# Mutating a nanobody against TnpV

The target is the TnpV protein from Christensenellaceae.

Target sequence: MSRIKINESKIGRYGRMRLVFIKEHRKDLYTELLFSGSLEDYLCELNKEVLDRIWEYTCQIAKEQGIDEELKAHDQMAWVGTMNAIKAQAEEVILNEIIRE

Starting nanobody: QVQLVESGGGLVQAGGSLRLSCAASESLDSIFFVGWFRQAPGPEREFVATIRWSSGSTYYRNSVKGRFTISRDNAKNTVYLQMNNMKPEDTAVYYCAASEDDDVFFGDGYDYWGQGTQVTVSS

Predicted starting complex, target first:
Amino acid sequence: MSRIKINESKIGRYGRMRLVFIKEHRKDLYTELLFSGSLEDYLCELNKEVLDRIWEYTCQIAKEQGIDEELKAHDQMAWVGTMNAIKAQAEEVILNEIIRE
Amino acid sequence: QVQLVESGGGLVQAGGSLRLSCAASESLDSIFFVGWFRQAPGPEREFVATIRWSSGSTYYRNSVKGRFTISRDNAKNTVYLQMNNMKPEDTAVYYCAASEDDDVFFGDGYDYWGQGTQVTVSS
């Protein structure tokens, strides 16, 4: 099986991260996907799943922590900063669950 | 280039309802979020609500949760904001925005913006 060309723009940021990870740490999975011709589709679907899960988990954490409380309700910049910190927290959880397993 | 046009603004009495529409010039299939923002005199433009285009899931600023509903019609490339039980503090110019960037959920870094529609809530 010759080297497969992967459209790195199509597989997205998280698809690229997963590709790096499986080539180094899951060679069994990488080889199977490569030789079955499923690698690009796998990475595209994984990227979509990661994006959806980061969004959903960000919203869940924000709701549980009551982020729109009094002091931040009137300062858009402070509110956005807090929400972005929650997004970064959610991203790290999802990366460990999906990308680095 | 996506062009966004808001409509449906106007004057409403406190406790009343208003429905805003945001029509896009083309398909929103490449868009991650379509949201509503508002700007009253003095304050920065403030996030109101957004909808994740792929899943239809939504998030609301807490001050409007339970009163406002964002929804979409994919076939018409249109997003709506149903505003119920309106209060004088909801008075603002409301902007529709769309983002091609999945990293911009809640900030005003959305890529495309409408011209805005005035909403005024009288006592």

Residues are numbered sequentially along each chain, not by an antibody scheme. All structures and changes in binding described here are computed, and none is measured.

## The binding site

The site is mostly helical. Target W55 lies in the middle, contacted by binder F33 from CDR1, T50, R52, S57 and Y59 from CDR2, and F105 and F106 from CDR3. Target L51, T58, W79 and M83 extend this largely nonpolar surface, while R13, D52, E56, D68, Q76 and K87 offer polar groups around it.

Each design adds one mutation to the parent sequence, the best-ranked nanobody so far, and is compared with it. At first, the parent sequence is the starting nanobody.

## F106V

F106V, in CDR3, is predicted to be strongly deleterious. The phenylalanine ring rests against target W55, T58, W79 and M83, bridging helical segments. With valine, the nanobody has no reliably predicted binding mode, so its new contacts cannot be read. The short, branched side chain probably cannot fill the space that the ring occupies.

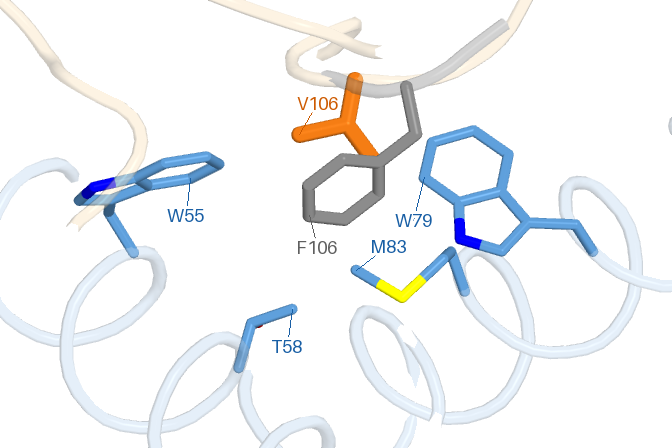
F106V with the old side chain in gray, the new one in orange and target W55, T58, W79 and M83 in blue. These views use one predicted model apiece and draw its polar contacts as dashes; the text counts only contacts that most of the models share.

## F33I

The design carrying F33I in CDR1 ranks lower than the parent sequence. Isoleucine still touches target W55, as phenylalanine does, but other contacts change. Binder F47 loses its backbone hydrogen bond to target Q76, binder R52 leaves target L51, and the backbone hydrogen bond to target K87 passes from binder D103 to D102. A flat ring may seat the nanobody against the tryptophan better than a branched chain does.

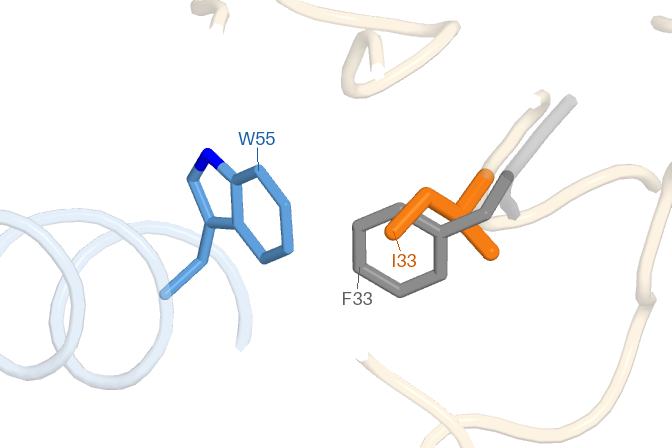
F33I beside target W55.

## F105D

In CDR3, F105D underperforms in silico by a wide margin. The original ring lies against target W55, T58 and K87, whereas the mutant cannot be placed on the target with confidence. Although aspartate could in principle pair with the lysine, it probably gives up too much nonpolar surface and is costly to remove from water.

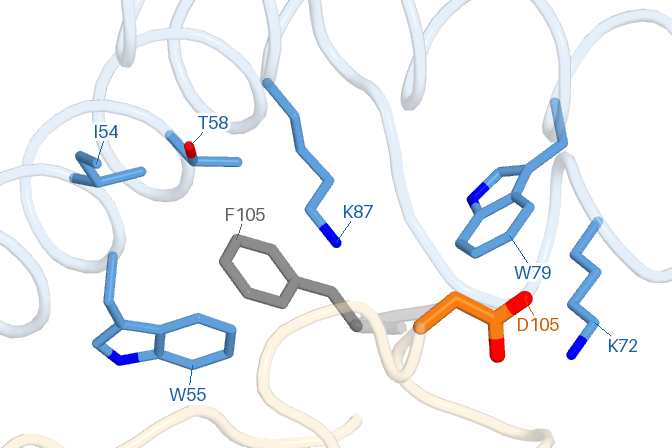
F105D with target I54, W55, T58, K72, W79 and K87.

## S57P

Introducing S57P into CDR2 gives a design that ranks far lower. Serine hydrogen-bonds to target W55 and E56, and no dependable complex emerges with proline. Proline has neither a hydroxyl nor a backbone NH and also restricts the loop's shape, any of which could explain the drop.

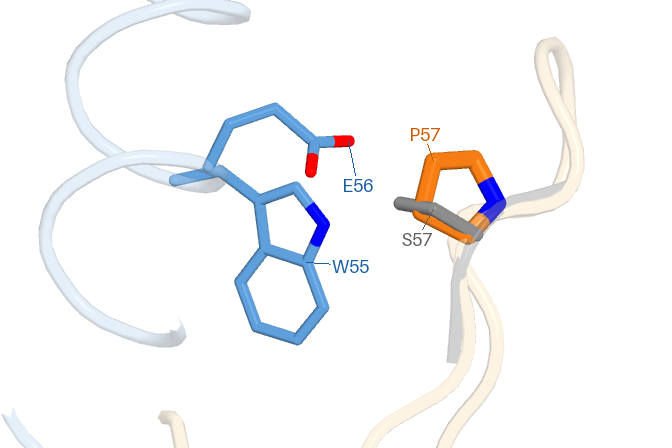
S57P laid onto the parent sequence's pose, next to target W55 and E56.

## D103N

The CDR3 mutation D103N is predicted to be highly deleterious. Binder D103 makes a backbone hydrogen bond to target K87, while the mutant's position on the target is uncertain. Asparagine keeps roughly the same shape and removes the negative charge. A backbone bond could survive that exchange, so this contact alone does not explain the result.

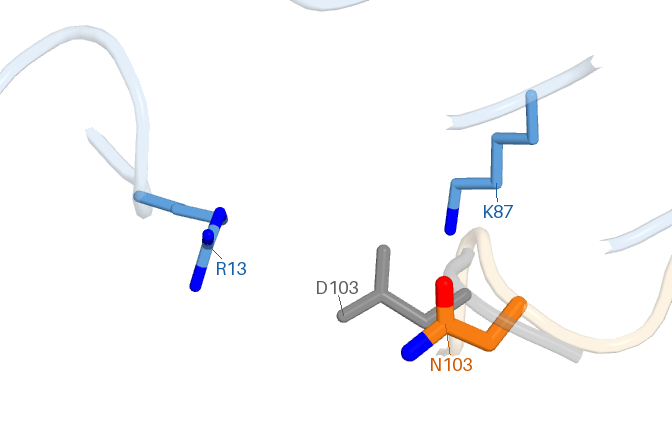
D103N near target R13 and K87.

## F105P

With F105P in CDR3, the design falls far below the parent sequence in the ranking. The ring that meets target W55, T58 and K87 is gone, and the modelled complex is unreliable. Proline may distort the loop, but the similar result with aspartate suggests a shared cause in the loss of a large nonpolar side chain.

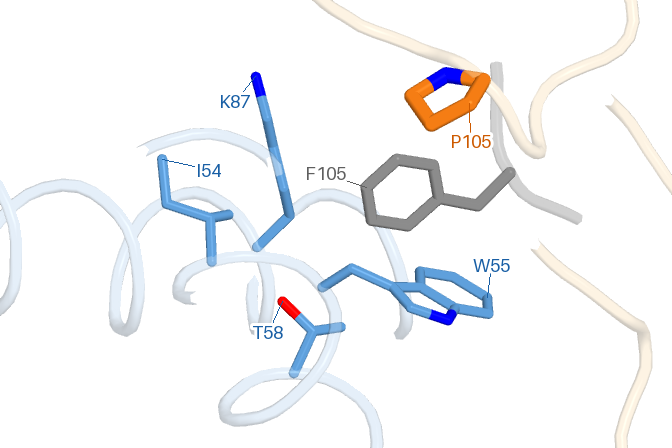
F105P with target I54, W55, T58 and K87.

## F106Y

F106Y adds a hydroxyl to a CDR3 ring and ranks far lower. Phenylalanine fits among target W55, T58, W79 and M83, yet tyrosine yields no convincing arrangement. The hydroxyl may lack room or a hydrogen-bonding partner. Together with the valine result, this suggests a site sensitive to both size and polarity.

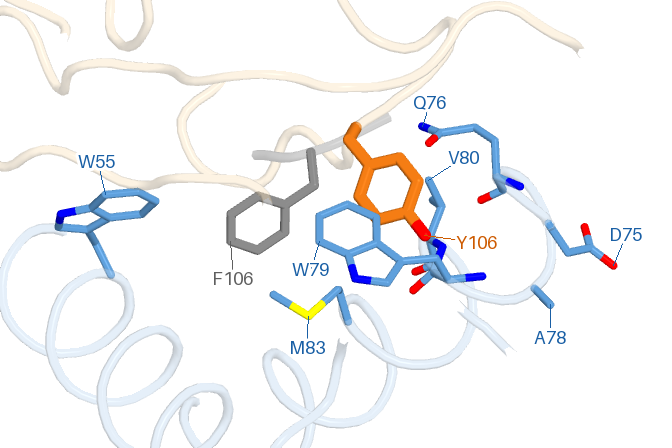
F106Y laid onto the parent sequence's pose, with target residues including W55, Q76, W79 and M83.

## D102N

D102N, also in CDR3, underperforms the parent sequence in silico. The aspartate touches target L51, and the asparagine design has no well-defined placement. Contact with a leucine gives no obvious reason to prefer a negative charge, so the cause remains open.

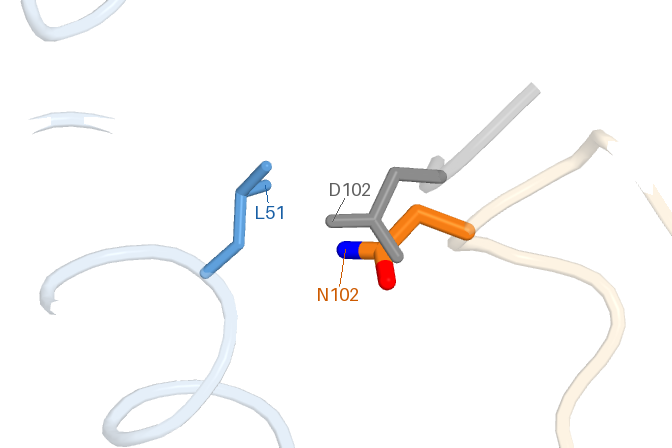
D102N beside target L51.

## Y59L

In CDR2, Y59L is predicted to be deleterious. Tyrosine spreads across target W55, C59, A62, K63, W79 and M83, of which leucine reaches only W55 and C59.

Elsewhere, binder F33 and F105 gain contact with target L51, and binder D102 hydrogen-bonds to the backbone of target R13. However, binder R52 comes away from target W55, and binder F105 from target T58. The gains apparently do not make up for these losses and the smaller reach of leucine.

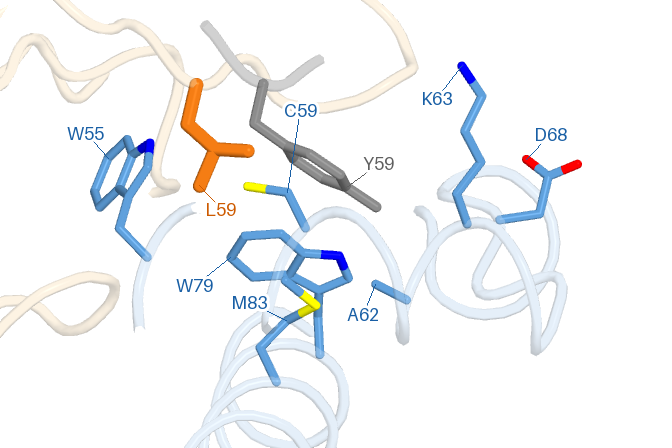
Y59L with target W55, C59, A62, K63, D68, W79 and M83.

## D108P

D108P, in CDR3, is predicted to be beneficial. The aspartate has no consistent contact with the target, whereas proline rests against target V80. Binder R52 loses its contact with target L51.

Proline's nonpolar ring suits a valine neighbor, and its restricted backbone may also steady CDR3, though this design cannot separate those effects. D108P is carried forward as the first change to the parent sequence.

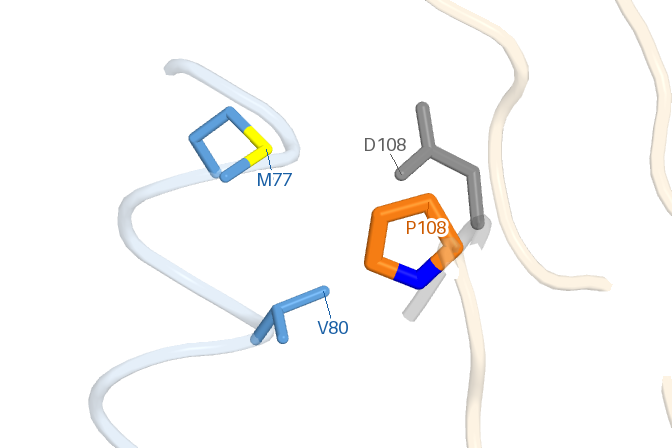
D108P near target M77 and V80.

## S57N

Adding S57N in CDR2 gives a design that ranks far lower than the new parent sequence. Serine sits against target W55 and hydrogen-bonds to it and to E56. Asparagine can also form hydrogen bonds, but no trustworthy binding mode is found. Since proline also fares poorly, the position probably favors serine's small size and the exact placement of its hydroxyl.

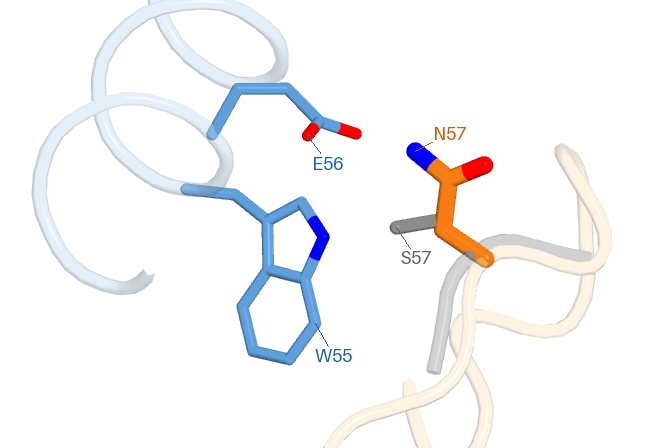
S57N laid onto the parent sequence's pose, beside target W55 and E56.

## G107L

The CDR3 design G107L underperforms heavily in silico. Glycine only grazes target V80, and with leucine the predicted complex becomes uncertain. There may be no room for a bulky side chain, or the loop may need backbone angles that glycine adopts most easily. A nearby hydrophobic residue does not guarantee a space to fill.

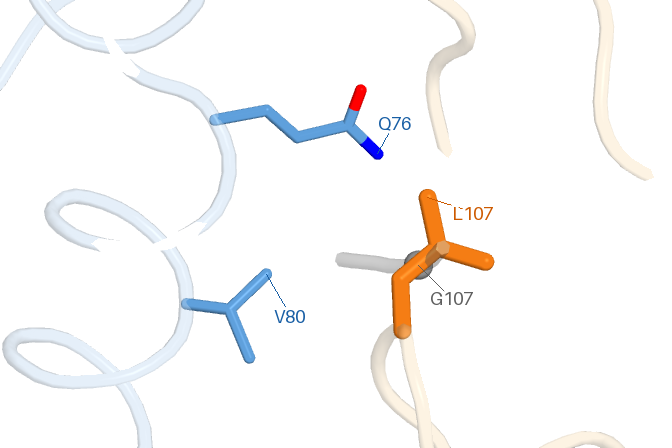
G107L near target Q76 and V80.

## F33E

For F33E in CDR1, the predicted effect is strongly deleterious. A carboxylate replaces the ring that lies against target W55, and the nanobody no longer takes up a clear position. Both glutamate and isoleucine rank below phenylalanine, consistent with a preference for an aromatic partner for the tryptophan. Charge probably adds a further penalty.

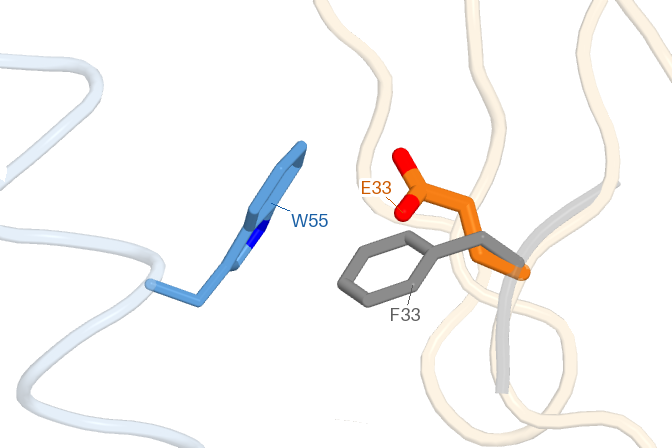
F33E laid onto the parent sequence's pose, next to target W55.

## F106K

F106K in CDR3 ranks far below the parent sequence. Lysine brings a flexible, charged chain to the position that meets target W55, T58, W79 and M83, and no reliable complex results. None of those residues can balance its charge. Across valine, tyrosine and lysine, the simplest inference is that this patch favors a fully nonpolar ring.

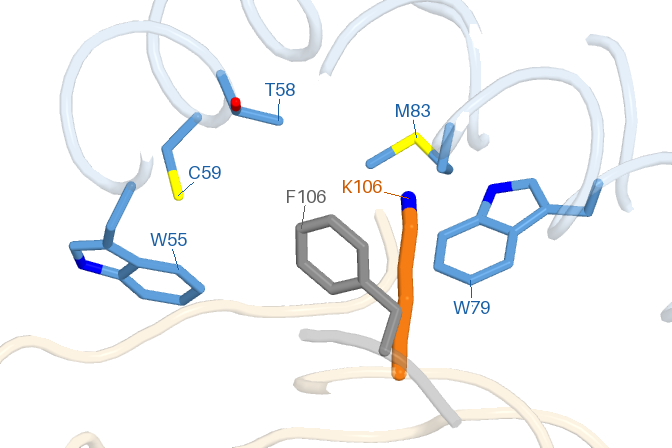
F106K laid onto the parent sequence's pose, with target W55, T58, C59, W79 and M83.

## R52S

R52S, in CDR2, is predicted to be roughly neutral. Arginine forms a salt bridge with target D52 and lies against it and W55, while serine makes no lasting target contact.

The nanobody also shifts. Binder E46, F47 and S55 gain contacts with target Q76, W55 and K48, respectively. Target W55 loses its packing with binder F33 and its hydrogen bond with binder S57, and binder Y59 leaves target C59. These changes may offset one another, so a similar rank can conceal a different interface. The mutation is not carried forward.

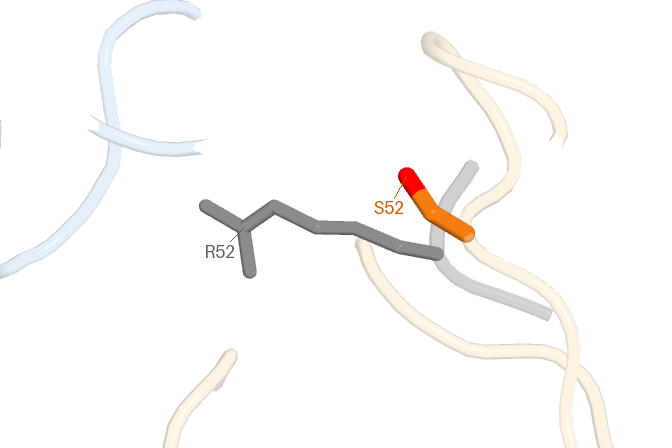
R52S with the old binder laid onto the new pose, where no target residue is close enough to be drawn.

## D103H

The design with D103H in CDR3 outperforms the parent sequence in silico. With P108 in place, binder D103 forms salt bridges with target R13 and K87, plus the backbone hydrogen bond to K87. Histidine gives up the salt bridges but keeps the backbone bond, hydrogen-bonds to target R13, and lies against target R13, Y14 and L51.

Asparagine, tried before P108 was present, also removes the negative charge yet ranks far lower. A plausible reading is that the charge is useful, and that histidine's ring more than repays its loss through packing that asparagine cannot supply. D103H is kept.

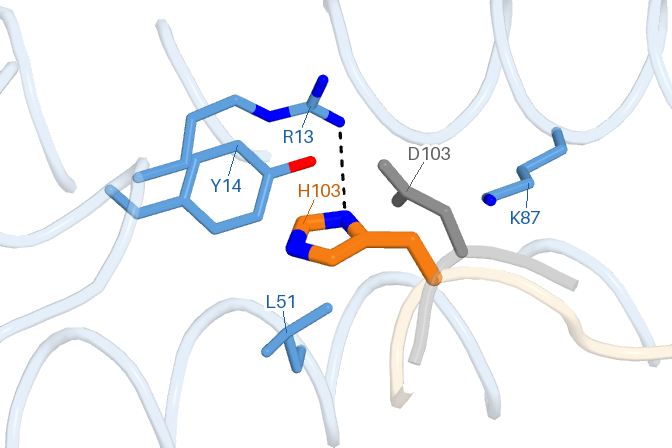
D103H with target R13, Y14, L51 and K87.

## D103H+D108P

The best design overall is D103H+D108P. It ranks far higher than the starting nanobody, and its interface is predicted with confidence.

Final sequence: QVQLVESGGGLVQAGGSLRLSCAASESLDSIFFVGWFRQAPGPEREFVATIRWSSGSTYYRNSVKGRFTISRDNAKNTVYLQMNNMKPEDTAVYYCAASEDDHVFFGPGYDYWGQGTQVTVSS

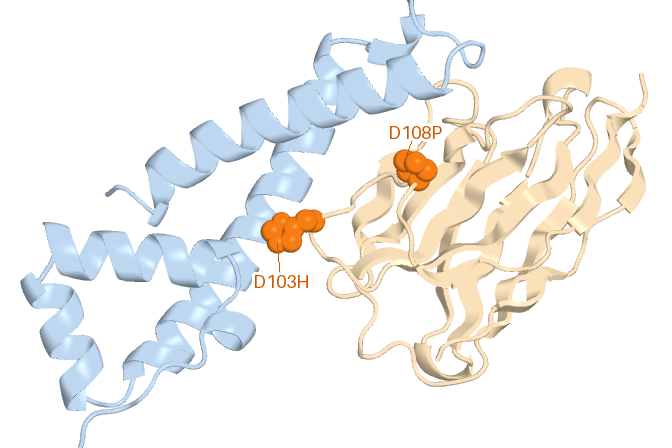
The whole final complex, with the target in pale blue, the binder in pale orange and the D103H+D108P side chains as orange spheres.

## What TnpV wants from a binder

The predictions favor an aromatic core around target W55, built from binder F33, Y59, F105 and F106. Every replacement tried at these positions ranks lower, even tyrosine at 106. Beside that core, they favor a small hydrogen-bonding serine at binder position 57, aspartate at 102 and glycine at 107. Binder R52 can give way to serine at little predicted cost, though the pose moves.

The predicted gains come from CDR3 positions flanking the core: a polar ring at 103 that meets target R13, Y14 and L51, and a proline at 108 that meets target V80. The predictions argue against shrinking or charging the core aromatics, putting bulk at binder position 107, and assuming that a small chemical change, such as aspartate to asparagine, will be harmless.